# Fitting a minibinder to a DUF2141 domain-containing protein

A site that mixes greasy side chains with charged groups and exposed backbone poses a chemical problem: a binder must cover the nonpolar parts without leaving buried polar groups short of partners. Here that site lies on the strands and loops of a DUF2141 domain-containing protein from Chitinilyticum, and the binder is a helical miniprotein of 94 residues. All structures and binding outcomes here are computed, not measured.

Target sequence: MIRLAALGLSLGALLASVSAWACEDLKVRARPGLSVNVDHVRHGDLLTVFLSVQQFGKTPASFAGDAISITDQHGQRYYPLERRGALHGPLAPSAAAQKAELIFDLKGDSLAQTLELR

Starting binder: DILNLRYLFLLFKRYSSREVRRVRRRLRREFAKDMSEEEAERILEILYRRLERKIGVEYTDEEIRERARAFMKLSRGERAEFLVNLLFSAFVDQ

The two are predicted to dock like this:
């Protein structure tokens, strides 16, 4: 109880102490109970997104069909060419975050804006 | 209190992933302080009861105790990371 209340005050203080920001725009939308953090994005011939993921639900999280996507600045949607690591198959509940990689072939002038894991 | 946390996280929708990482780092430091198993069970109960409402499942008291036992086997840094991740998944709409 006390730590959660003190946490609320700390978050308020963090908002008040704004400093200069480096721009990195990939936003994440994830299903409830799934924690997704983008560790790194590698730009090259292909786009590689390095993730730390954790399932807090009671059953493995599956990502079939079009459940994993990136949307670019024009609204165009791209699906992974490849899913590596913890997202290769169903993501089991775990006490620790697991590593994964997603690989995309973006076309033309596309810039990744939103990563979605439904 | 919990409502205030949700309001603050809604403000973070406009922040970049770098800004979110900075906030998460700050929270990890707060959660890295010493914690008894009894404190861990209370905190995890709060977070899992919020999560169950959000995702539409129920956690029994024994399931929460089992998760607390597993949590206490983690290192201090791993426990802090676990709590930050769970807090975000339970309170923040992504």
């Amino acid at each position: 109880m006390i730590r959660l209340a003190a946490l609320g005050l700390s978050l308020g203080a963090l908002l008040a102490s704004v400093s200069a920001w480096a721009c990195e725009d990939l936003k994440v939308r994830a299903r409830p109970g799934l924690s997704v953090n983008v560790d790194h994005v590698r730009h090259g011939d292909l786009l590689t997104v390095f993730l730390s993921v954790q399932q807090f639900g009671k059953t493995p999280a599956s990502f079939a069909g079009d459940a994993i996507s990136i949307t670019d600045q024009h609204g165009q949607r791209y699906y992974p060419l490849e899913r590596r690591g913890a997202l290769h198959g169903p993501l089991a509940p775990s006490a620790a975050a697991q590593k994964a990689e997603l690989i995309f072939d973006l076309k033309g002038d596309s810039l990744a804006q939103t990563l979605e894991l439904r | 209190d919990i409502l205030n946390l949700r309001y603050l996280f809604l403000l973070f929708k406009r922040y970049s992933s770098r800004e979110v990482r900075r906030v998460r780092r700050r929270l990890r430091r707060e959660f890295a302080k010493d914690m008894s198993e009894e404190e861990a069970e209370r905190i995890l109960e709060i977070l899992y009861r919020r999560l169950e409402r959000k995702i539409g499942v129920e956690y029994t008291d024994e399931e929460i105790r089992e998760r607390a036992r597993a949590f206490m086997k983690l290192s201090r840094g791993e426990r802090a990371e676990f709590l930050v991740n769970l807090l975000f998944s339970a309170f923040v709409d992504q």

Each trial mutates the best design so far. Residues belong to the binder unless identified as the target's.

## Trial 1

Is binding better with methionine in place of Phe12, leucine in place of Arg18 and phenylalanine in place of Tyr59, or not?

Prediction: Better, yes. Met12 only grazes target Leu15, where Phe12 packs. Position 18 trades contact with target Ala22 for a hydrogen bond from its backbone to target Asp25. Phe59 stays against target Lys58 but, lacking a hydroxyl, loses the bond to target Phe56's backbone. Ser17 also gains a backbone bond to target Asp25. No single mutation can be credited, and all three carry forward.

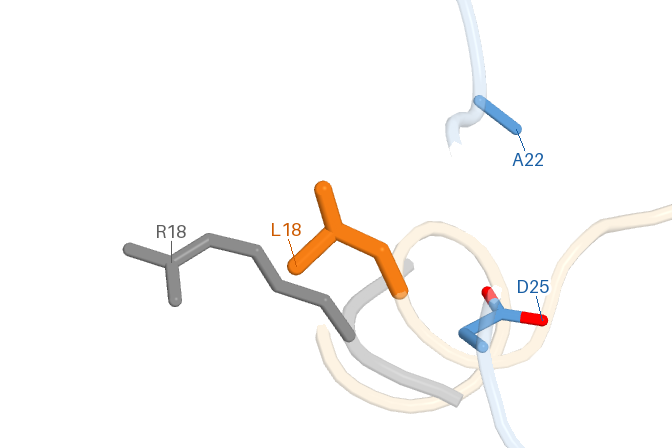
Leucine (orange) in place of Arg18 (gray), with target Ala22 and Asp25 (blue). Throughout, dashed lines are the polar contacts of just the one model drawn; the description keeps to bonds found in a majority of the models.

## Trial 2

What happens to affinity with histidine in place of Arg22, asparagine in place of Arg24 and glutamine in place of Glu63?

Prediction: Affinity falls sharply. Neutral Gln63 cannot keep the salt bridge to target Lys58, the shorter Asn24 loses the hydrogen bond to target Asn37, and His22 gives up a faint contact with target Leu14. The polar losses are plausible causes, though their shares cannot be separated.

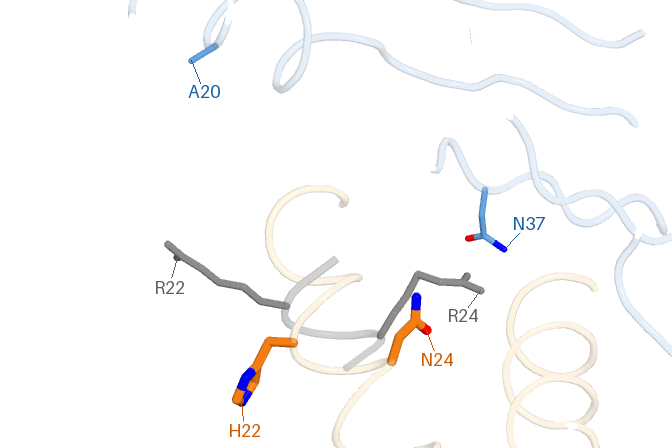
Histidine in place of Arg22 and asparagine in place of Arg24, with target Ala20 and Asn37.

## Trial 3

Is a variant with methionine in place of Phe9, isoleucine in place of Tyr15 and lysine in place of Ser16 expected to keep, gain or lose binding?

Prediction: Likely to lose binding. Position 9 comes away from target Leu11. Ile15 still meets target Leu15 but has no hydroxyl to bond to its backbone. Position 16 loses a marginal contact with target Asp25, and neighbouring Ser17 lets go of that residue too.

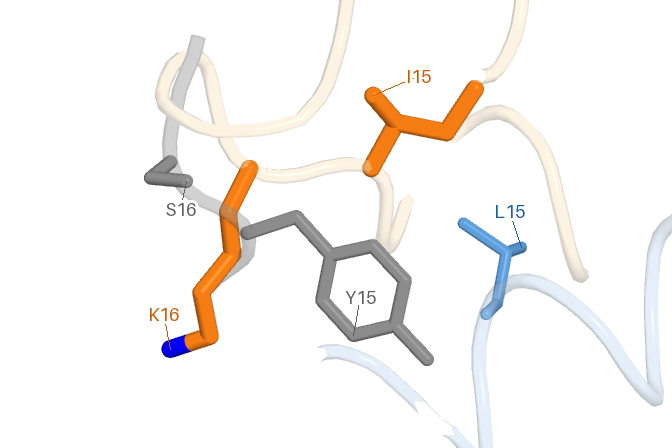
Isoleucine in place of Tyr15 and lysine in place of Ser16, with target Leu15 and the old binder overlaid on the new pose.

## Trial 4

Does binding improve with aspartate in place of Glu19, leucine in place of Tyr48 and asparagine in place of Ser89?

Prediction: No, it is far worse. Asn89 adds hydrogen bonds to the backbone of target Gly33 and Leu34, but the binder shifts. Position 19 leaves target Val18, position 48 loses its slight touch on target Phe56, and the bonds from Ser17 to target Asp25 and Asn85 to target Gln54 disappear. New hydrogen bonds apparently need not repay the loss of existing ones.

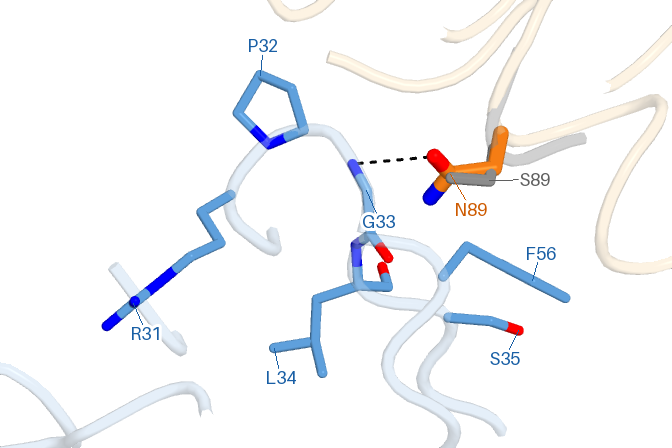
Asparagine in place of Ser89, with target residues including Gly33, Leu34 and Phe56.

## Trial 5

How does affinity respond to leucine in place of Ser89?

Prediction: Affinity rises. Serine rests only against target Phe56, whereas leucine also reaches target Gly33, Leu34 and Ser35. The larger nonpolar side chain probably fills space that serine leaves open. As the binder resettles, Ile55 reaches target Gly33, while Leu5, Leu8 and Tyr15 lose some packing. Leu89 carries forward.

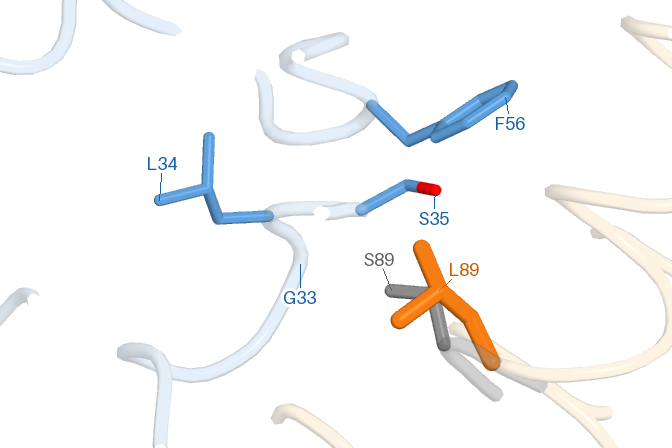
Leucine in place of Ser89, with target Gly33, Leu34, Ser35 and Phe56.

## Trial 6

Should a binder with glycine in place of Arg14, threonine in place of Ile55 and tyrosine in place of Phe82 keep, gain or lose binding?

Prediction: Likely to gain binding. Position 14 has no lasting contact either way. Thr55 keeps target Pro32 but loses target Gly33, and Tyr82 lies against target Phe56 and Ala95 as phenylalanine does. Tyr48 now packs against target Phe56 too, which may help, but the contacts single out no mutation. All three carry forward.

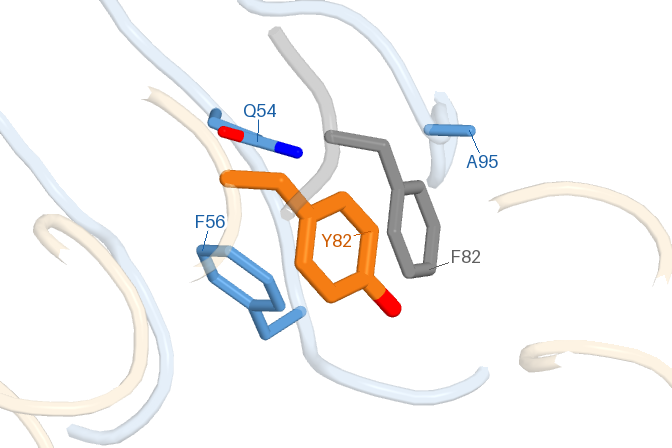
Tyrosine in place of Phe82, with target Gln54, Phe56 and Ala95.

## Trial 7

Is binding better with aspartate in place of Tyr48, or not?

Prediction: No, it is worse. Tyrosine's contact with target Phe56 disappears, the binder moves, and Arg67 loses its bond to the backbone of target Gly57. A short, charged side chain is probably a poor substitute for a ring beside this nonpolar target residue.

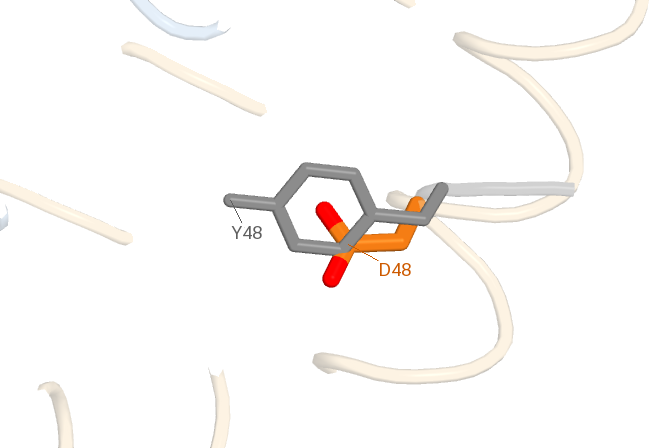
Aspartate in place of Tyr48, with the old binder overlaid on the new pose.

## Trial 8

What happens to affinity with alanine in place of Arg67, tryptophan in place of Tyr82 and glutamine in place of Leu86?

Prediction: Affinity falls steeply. The variant cannot be placed reliably, so its contacts are unknown. In the best design so far, Arg67 bonds to the backbone of target Phe56 and Gly57, while Tyr82 and Leu86 pack against that phenylalanine. Removing a donor while adding bulk and polarity may disrupt this whole cluster.

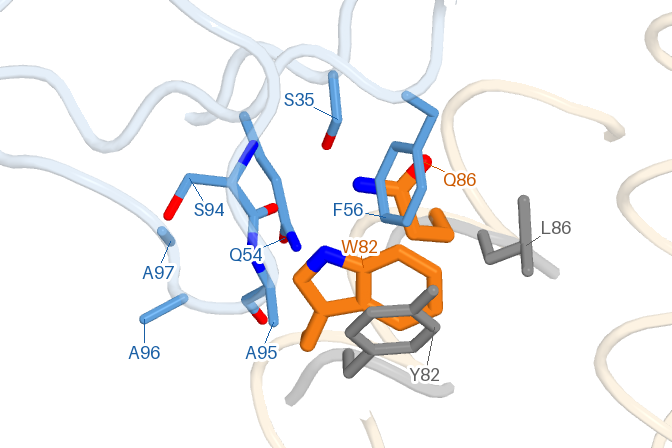
Tryptophan in place of Tyr82 and glutamine in place of Leu86, overlaid on the earlier pose near target Gln54, Phe56 and Ala95.

## Trial 9

Is binding likely to be kept, gained or lost with glutamate in place of Leu10, glutamate in place of Arg28 and alanine in place of Glu30?

Prediction: Likely to be kept. None of these positions makes a persistent contact with the target before or after, which may explain why even a charge reversal is tolerated. The mutations are not retained.

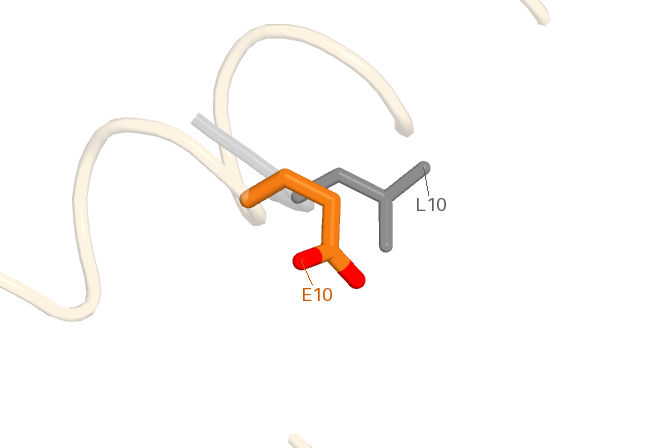
Glutamate in place of Leu10, with no target residue near enough to show.

## Trial 10

Is binding better with glutamine in place of Glu58, histidine in place of Glu78 and glutamine in place of Asn85?

Prediction: No, it is much worse. Position 58 keeps its backbone bond to target Lys58, and position 78 loses only a glancing contact with target Ala96. Gln85 bonds to target Ser35 and Asn37, where asparagine bonds to target Asn37 and Gln54. The binder shifts, and Arg24 loses its bond to target Asn37. Glutamine's extra length at 85 may misalign this network, though that mutation is not tested alone.

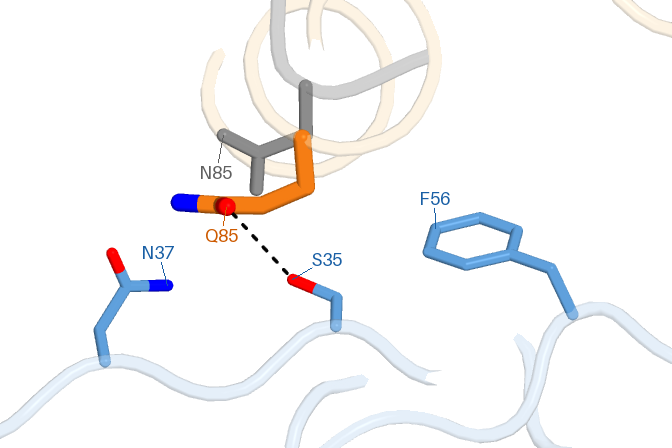
Glutamine in place of Asn85, with target Ser35, Asn37 and Phe56 and the old binder overlaid on the new pose.

## Trial 11

What becomes of affinity with phenylalanine in place of Tyr48, lysine in place of Arg67 and arginine in place of Ala70?

Prediction: Affinity drops greatly. Phe48 still meets target Phe56, but neither Lys67 nor Arg70 holds the target in the altered pose. Lysine preserves the charge of Arg67 without its bonds to the backbone of target Phe56 and Gly57, suggesting that arginine's reach and branched donor group matter. Added bulk at 70 may also contribute.

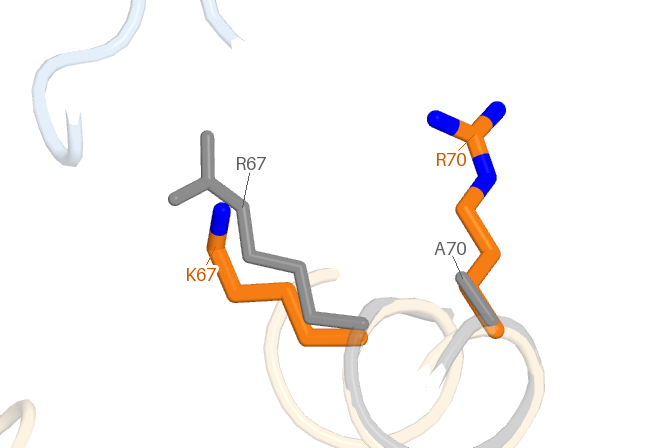
Lysine in place of Arg67 and arginine in place of Ala70, with the old binder overlaid on the new pose.

## Trial 12

Is a variant with tyrosine in place of Arg21, isoleucine in place of Leu74 and valine in place of Glu81 expected to keep, gain or lose binding?

Prediction: Likely to keep it. Although the binder moves, Ile74 preserves leucine's nonpolar contact with target Ala95. Positions 21 and 81 surrender only faint contacts, with target Val38 and Ser52 respectively. The best design so far stays unchanged.

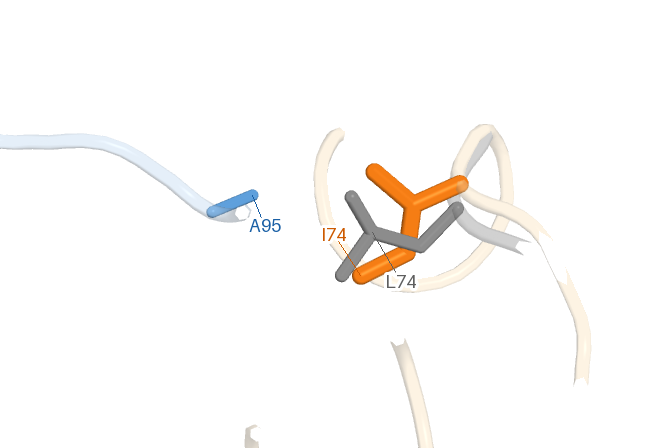
Isoleucine in place of Leu74, with target Ala95 and the old binder overlaid on the new pose.

## Trial 13

Does binding improve with aspartate in place of Thr55, threonine in place of Arg67 and tryptophan in place of Leu74?

Prediction: No, it is far worse. Asp55 adds a bond to the backbone of target Gly33, and Trp74 stays on target Ala95. However, the short Thr67 loses arginine's bonds to target Phe56 and Gly57. In the shifted pose, Tyr48 no longer packs against target Phe56, nor Asn85 and Leu89 against target Ser35. Losing Arg67 is again a suspect, but it is not isolated.

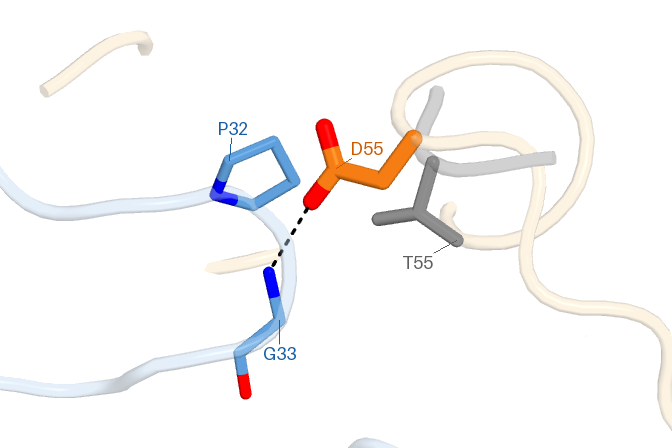
Aspartate in place of Thr55, with target Pro32 and Gly33 and the old binder overlaid on the new pose.

## Trial 14

What happens to affinity with tyrosine in place of Arg24, isoleucine in place of Glu58 and phenylalanine in place of Leu86?

Prediction: Affinity falls sharply. Tyr24 loses the hydrogen bond to target Asn37, while Ile58 keeps the backbone bond to target Lys58. Phe86 still contacts target Phe56, but the binder moves: Leu51 meets that residue instead of Tyr48, and Asn85 loses its bond to target Gln54. Either the missing arginine or crowding at 86 could contribute.

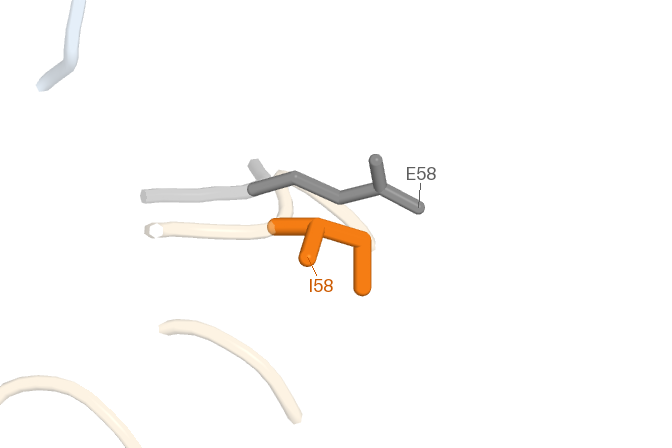
Isoleucine in place of Glu58, with the old binder overlaid on the new pose.

## Trial 15

Should a binder with phenylalanine in place of Tyr48, serine in place of Glu58 and leucine in place of Asn85 keep, gain or lose binding?

Prediction: Likely to lose a great deal. No trustworthy arrangement of the complex emerges. Phe48 keeps a ring, and position 58 bonds through its backbone, so suspicion falls on Leu85, whose side chain cannot replace asparagine's hydrogen bonds to target Asn37 and Gln54. This remains an inference.

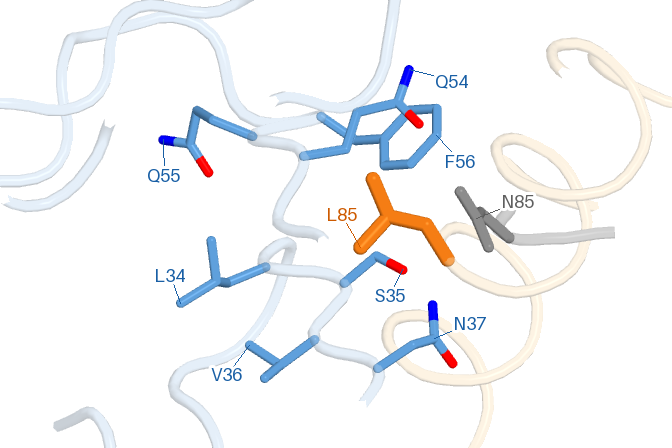
Leucine in place of Asn85, overlaid on the earlier pose near target Ser35, Asn37, Gln54 and Phe56.

## Trial 16

Is binding better with arginine in place of Leu51, alanine in place of Leu74 and isoleucine in place of Leu89, or not?

Prediction: No, it is much worse. The binder's placement is too uncertain to reveal new contacts. Judging from the old ones, Arg51 brings charge near target Phe56, Ala74 offers less surface to target Ala95, and Ile89 changes the shape lying against target Gly33 to Ser35. Any of these could contribute.

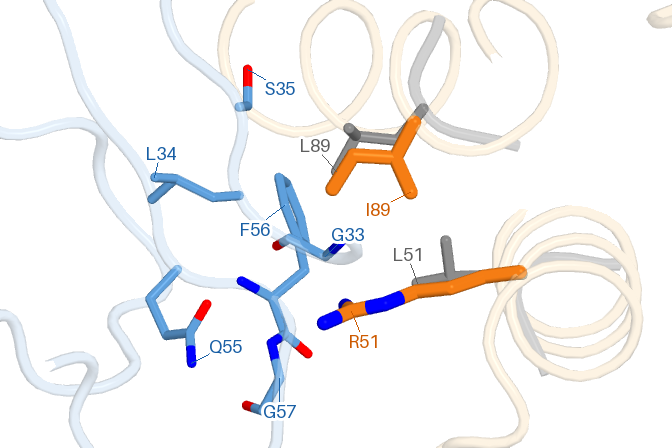
Isoleucine in place of Leu89 and arginine in place of Leu51, overlaid on the earlier pose near target Gly33, Leu34, Ser35 and Phe56.

## Trial 17

How does affinity respond to leucine in place of Tyr82?

Prediction: Affinity falls steeply. Tyrosine spans target Phe56 and Ala95, whereas leucine rests on target Ala96. The binder shifts, separating Leu74 from target Ala95 and Val57 from target Lys58. Leu51 and Phe59 gain contact with target Phe56, evidently without compensating. This lone mutation suggests that position 82 needs a suitably sized ring, beyond simply being nonpolar.

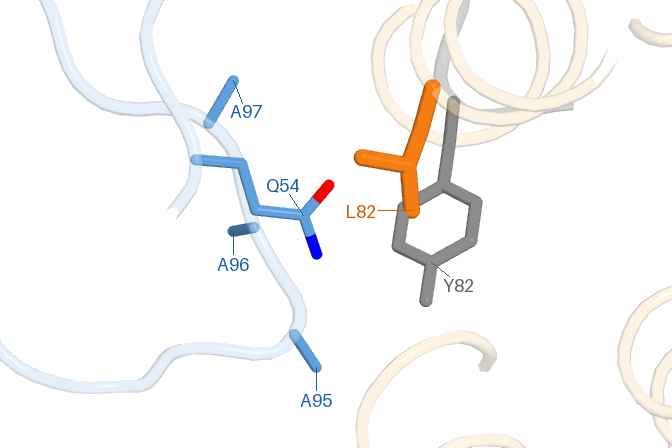
Leucine in place of Tyr82, with target Gln54 and Ala95 to Ala97 and the old binder overlaid on the new pose.

## Trial 18

Is binding likely to be kept, gained or lost with leucine in place of Arg21, lysine in place of Glu63 and valine in place of Ala70?

Prediction: A large loss is likely. The variant has no dependable placement on the target. Arg21 and Ala70 only brush the target beforehand, but Glu63 forms a salt bridge with target Lys58. Turning that attraction into repulsion is a plausible cause, although crowding by Val70 cannot be excluded.

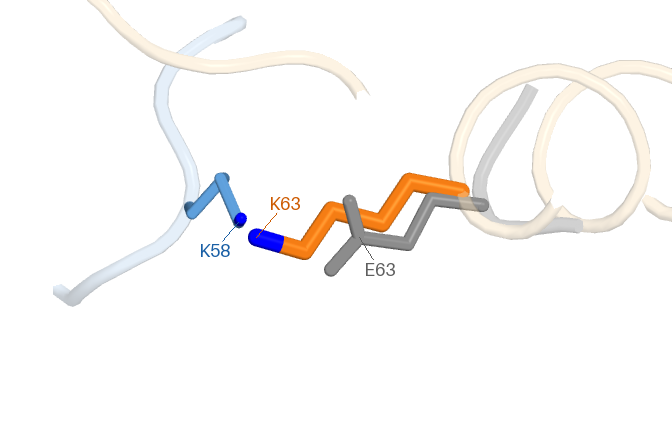
Lysine in place of Glu63, overlaid on the earlier pose near target Lys58.

## Trial 19

Is binding better with glutamate in place of Val57, or not?

Prediction: Not better; about the same. Glu57 keeps the contact with target Lys58, adds a hydrogen bond to its backbone and reaches target Gly57 as the binder shifts. The cost of drawing a charged group out of water may cancel these gains. The mutation is not retained.

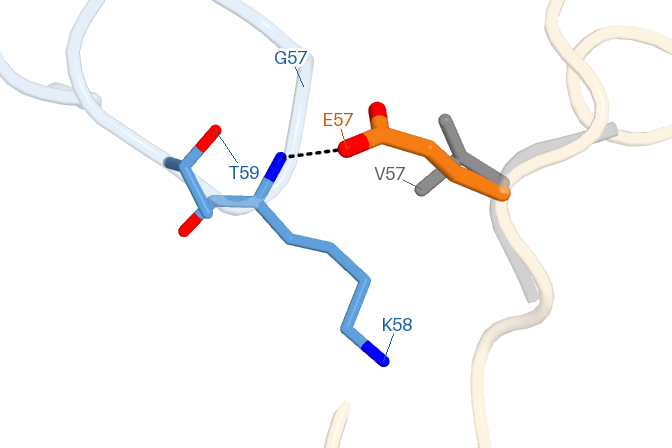
Glutamate in place of Val57, with target Gly57, Lys58 and Thr59 and the old binder overlaid on the new pose.

## What this target wants from a binder

The overall best is the design from trial 6, which includes the mutations from trials 1 and 5. Its interface is confidently modelled, and it is predicted to bind far better than the starting binder.

Final binder: DILNLRYLFLLMKGYSSLEVRRVRRRLRREFAKDMSEEEAERILEILYRRLERKTGVEFTDEEIRERARAFMKLSRGERAEYLVNLLFLAFVDQ

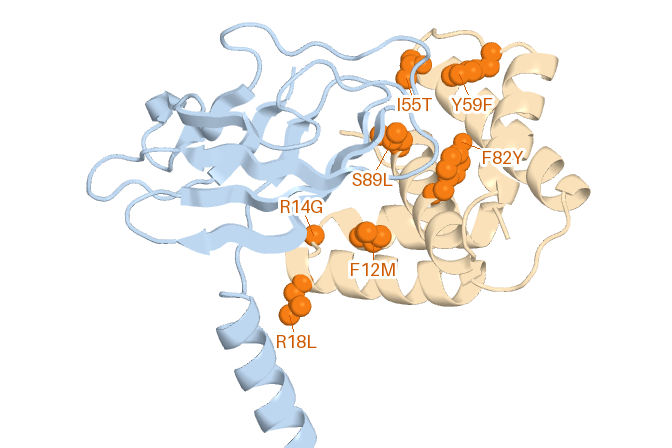
The final complex, with the target pale blue, the binder pale orange and side chains that differ from the start as orange spheres.

The predictions favor surrounding target Phe56 with aromatic and aliphatic side chains from the binder: Tyr48, Tyr82, Leu86 and Leu89. Single mutations give the clearest evidence, favoring leucine over serine at 89, tyrosine over aspartate at 48 and, strongly, tyrosine over leucine at 82. Nearby, either leucine or isoleucine at 74 appears to suit target Ala95.

Around that cluster, they favor polar partners of the appropriate length and charge: Arg67 for the backbone of target Phe56 and Gly57, Glu63 for target Lys58, Asn85 for target Asn37 and Gln54, and Arg24 for target Asn37. Every variant replacing one of these is predicted to bind far worse, though each also carries other mutations.

The predictions argue against putting charge into the nonpolar cluster, assuming that similar side chains are interchangeable in the polar network, or treating an added hydrogen bond as a sure gain. The room for variation appears to lie at binder positions with little or no target contact, such as 10, 21, 28, 30 and 81.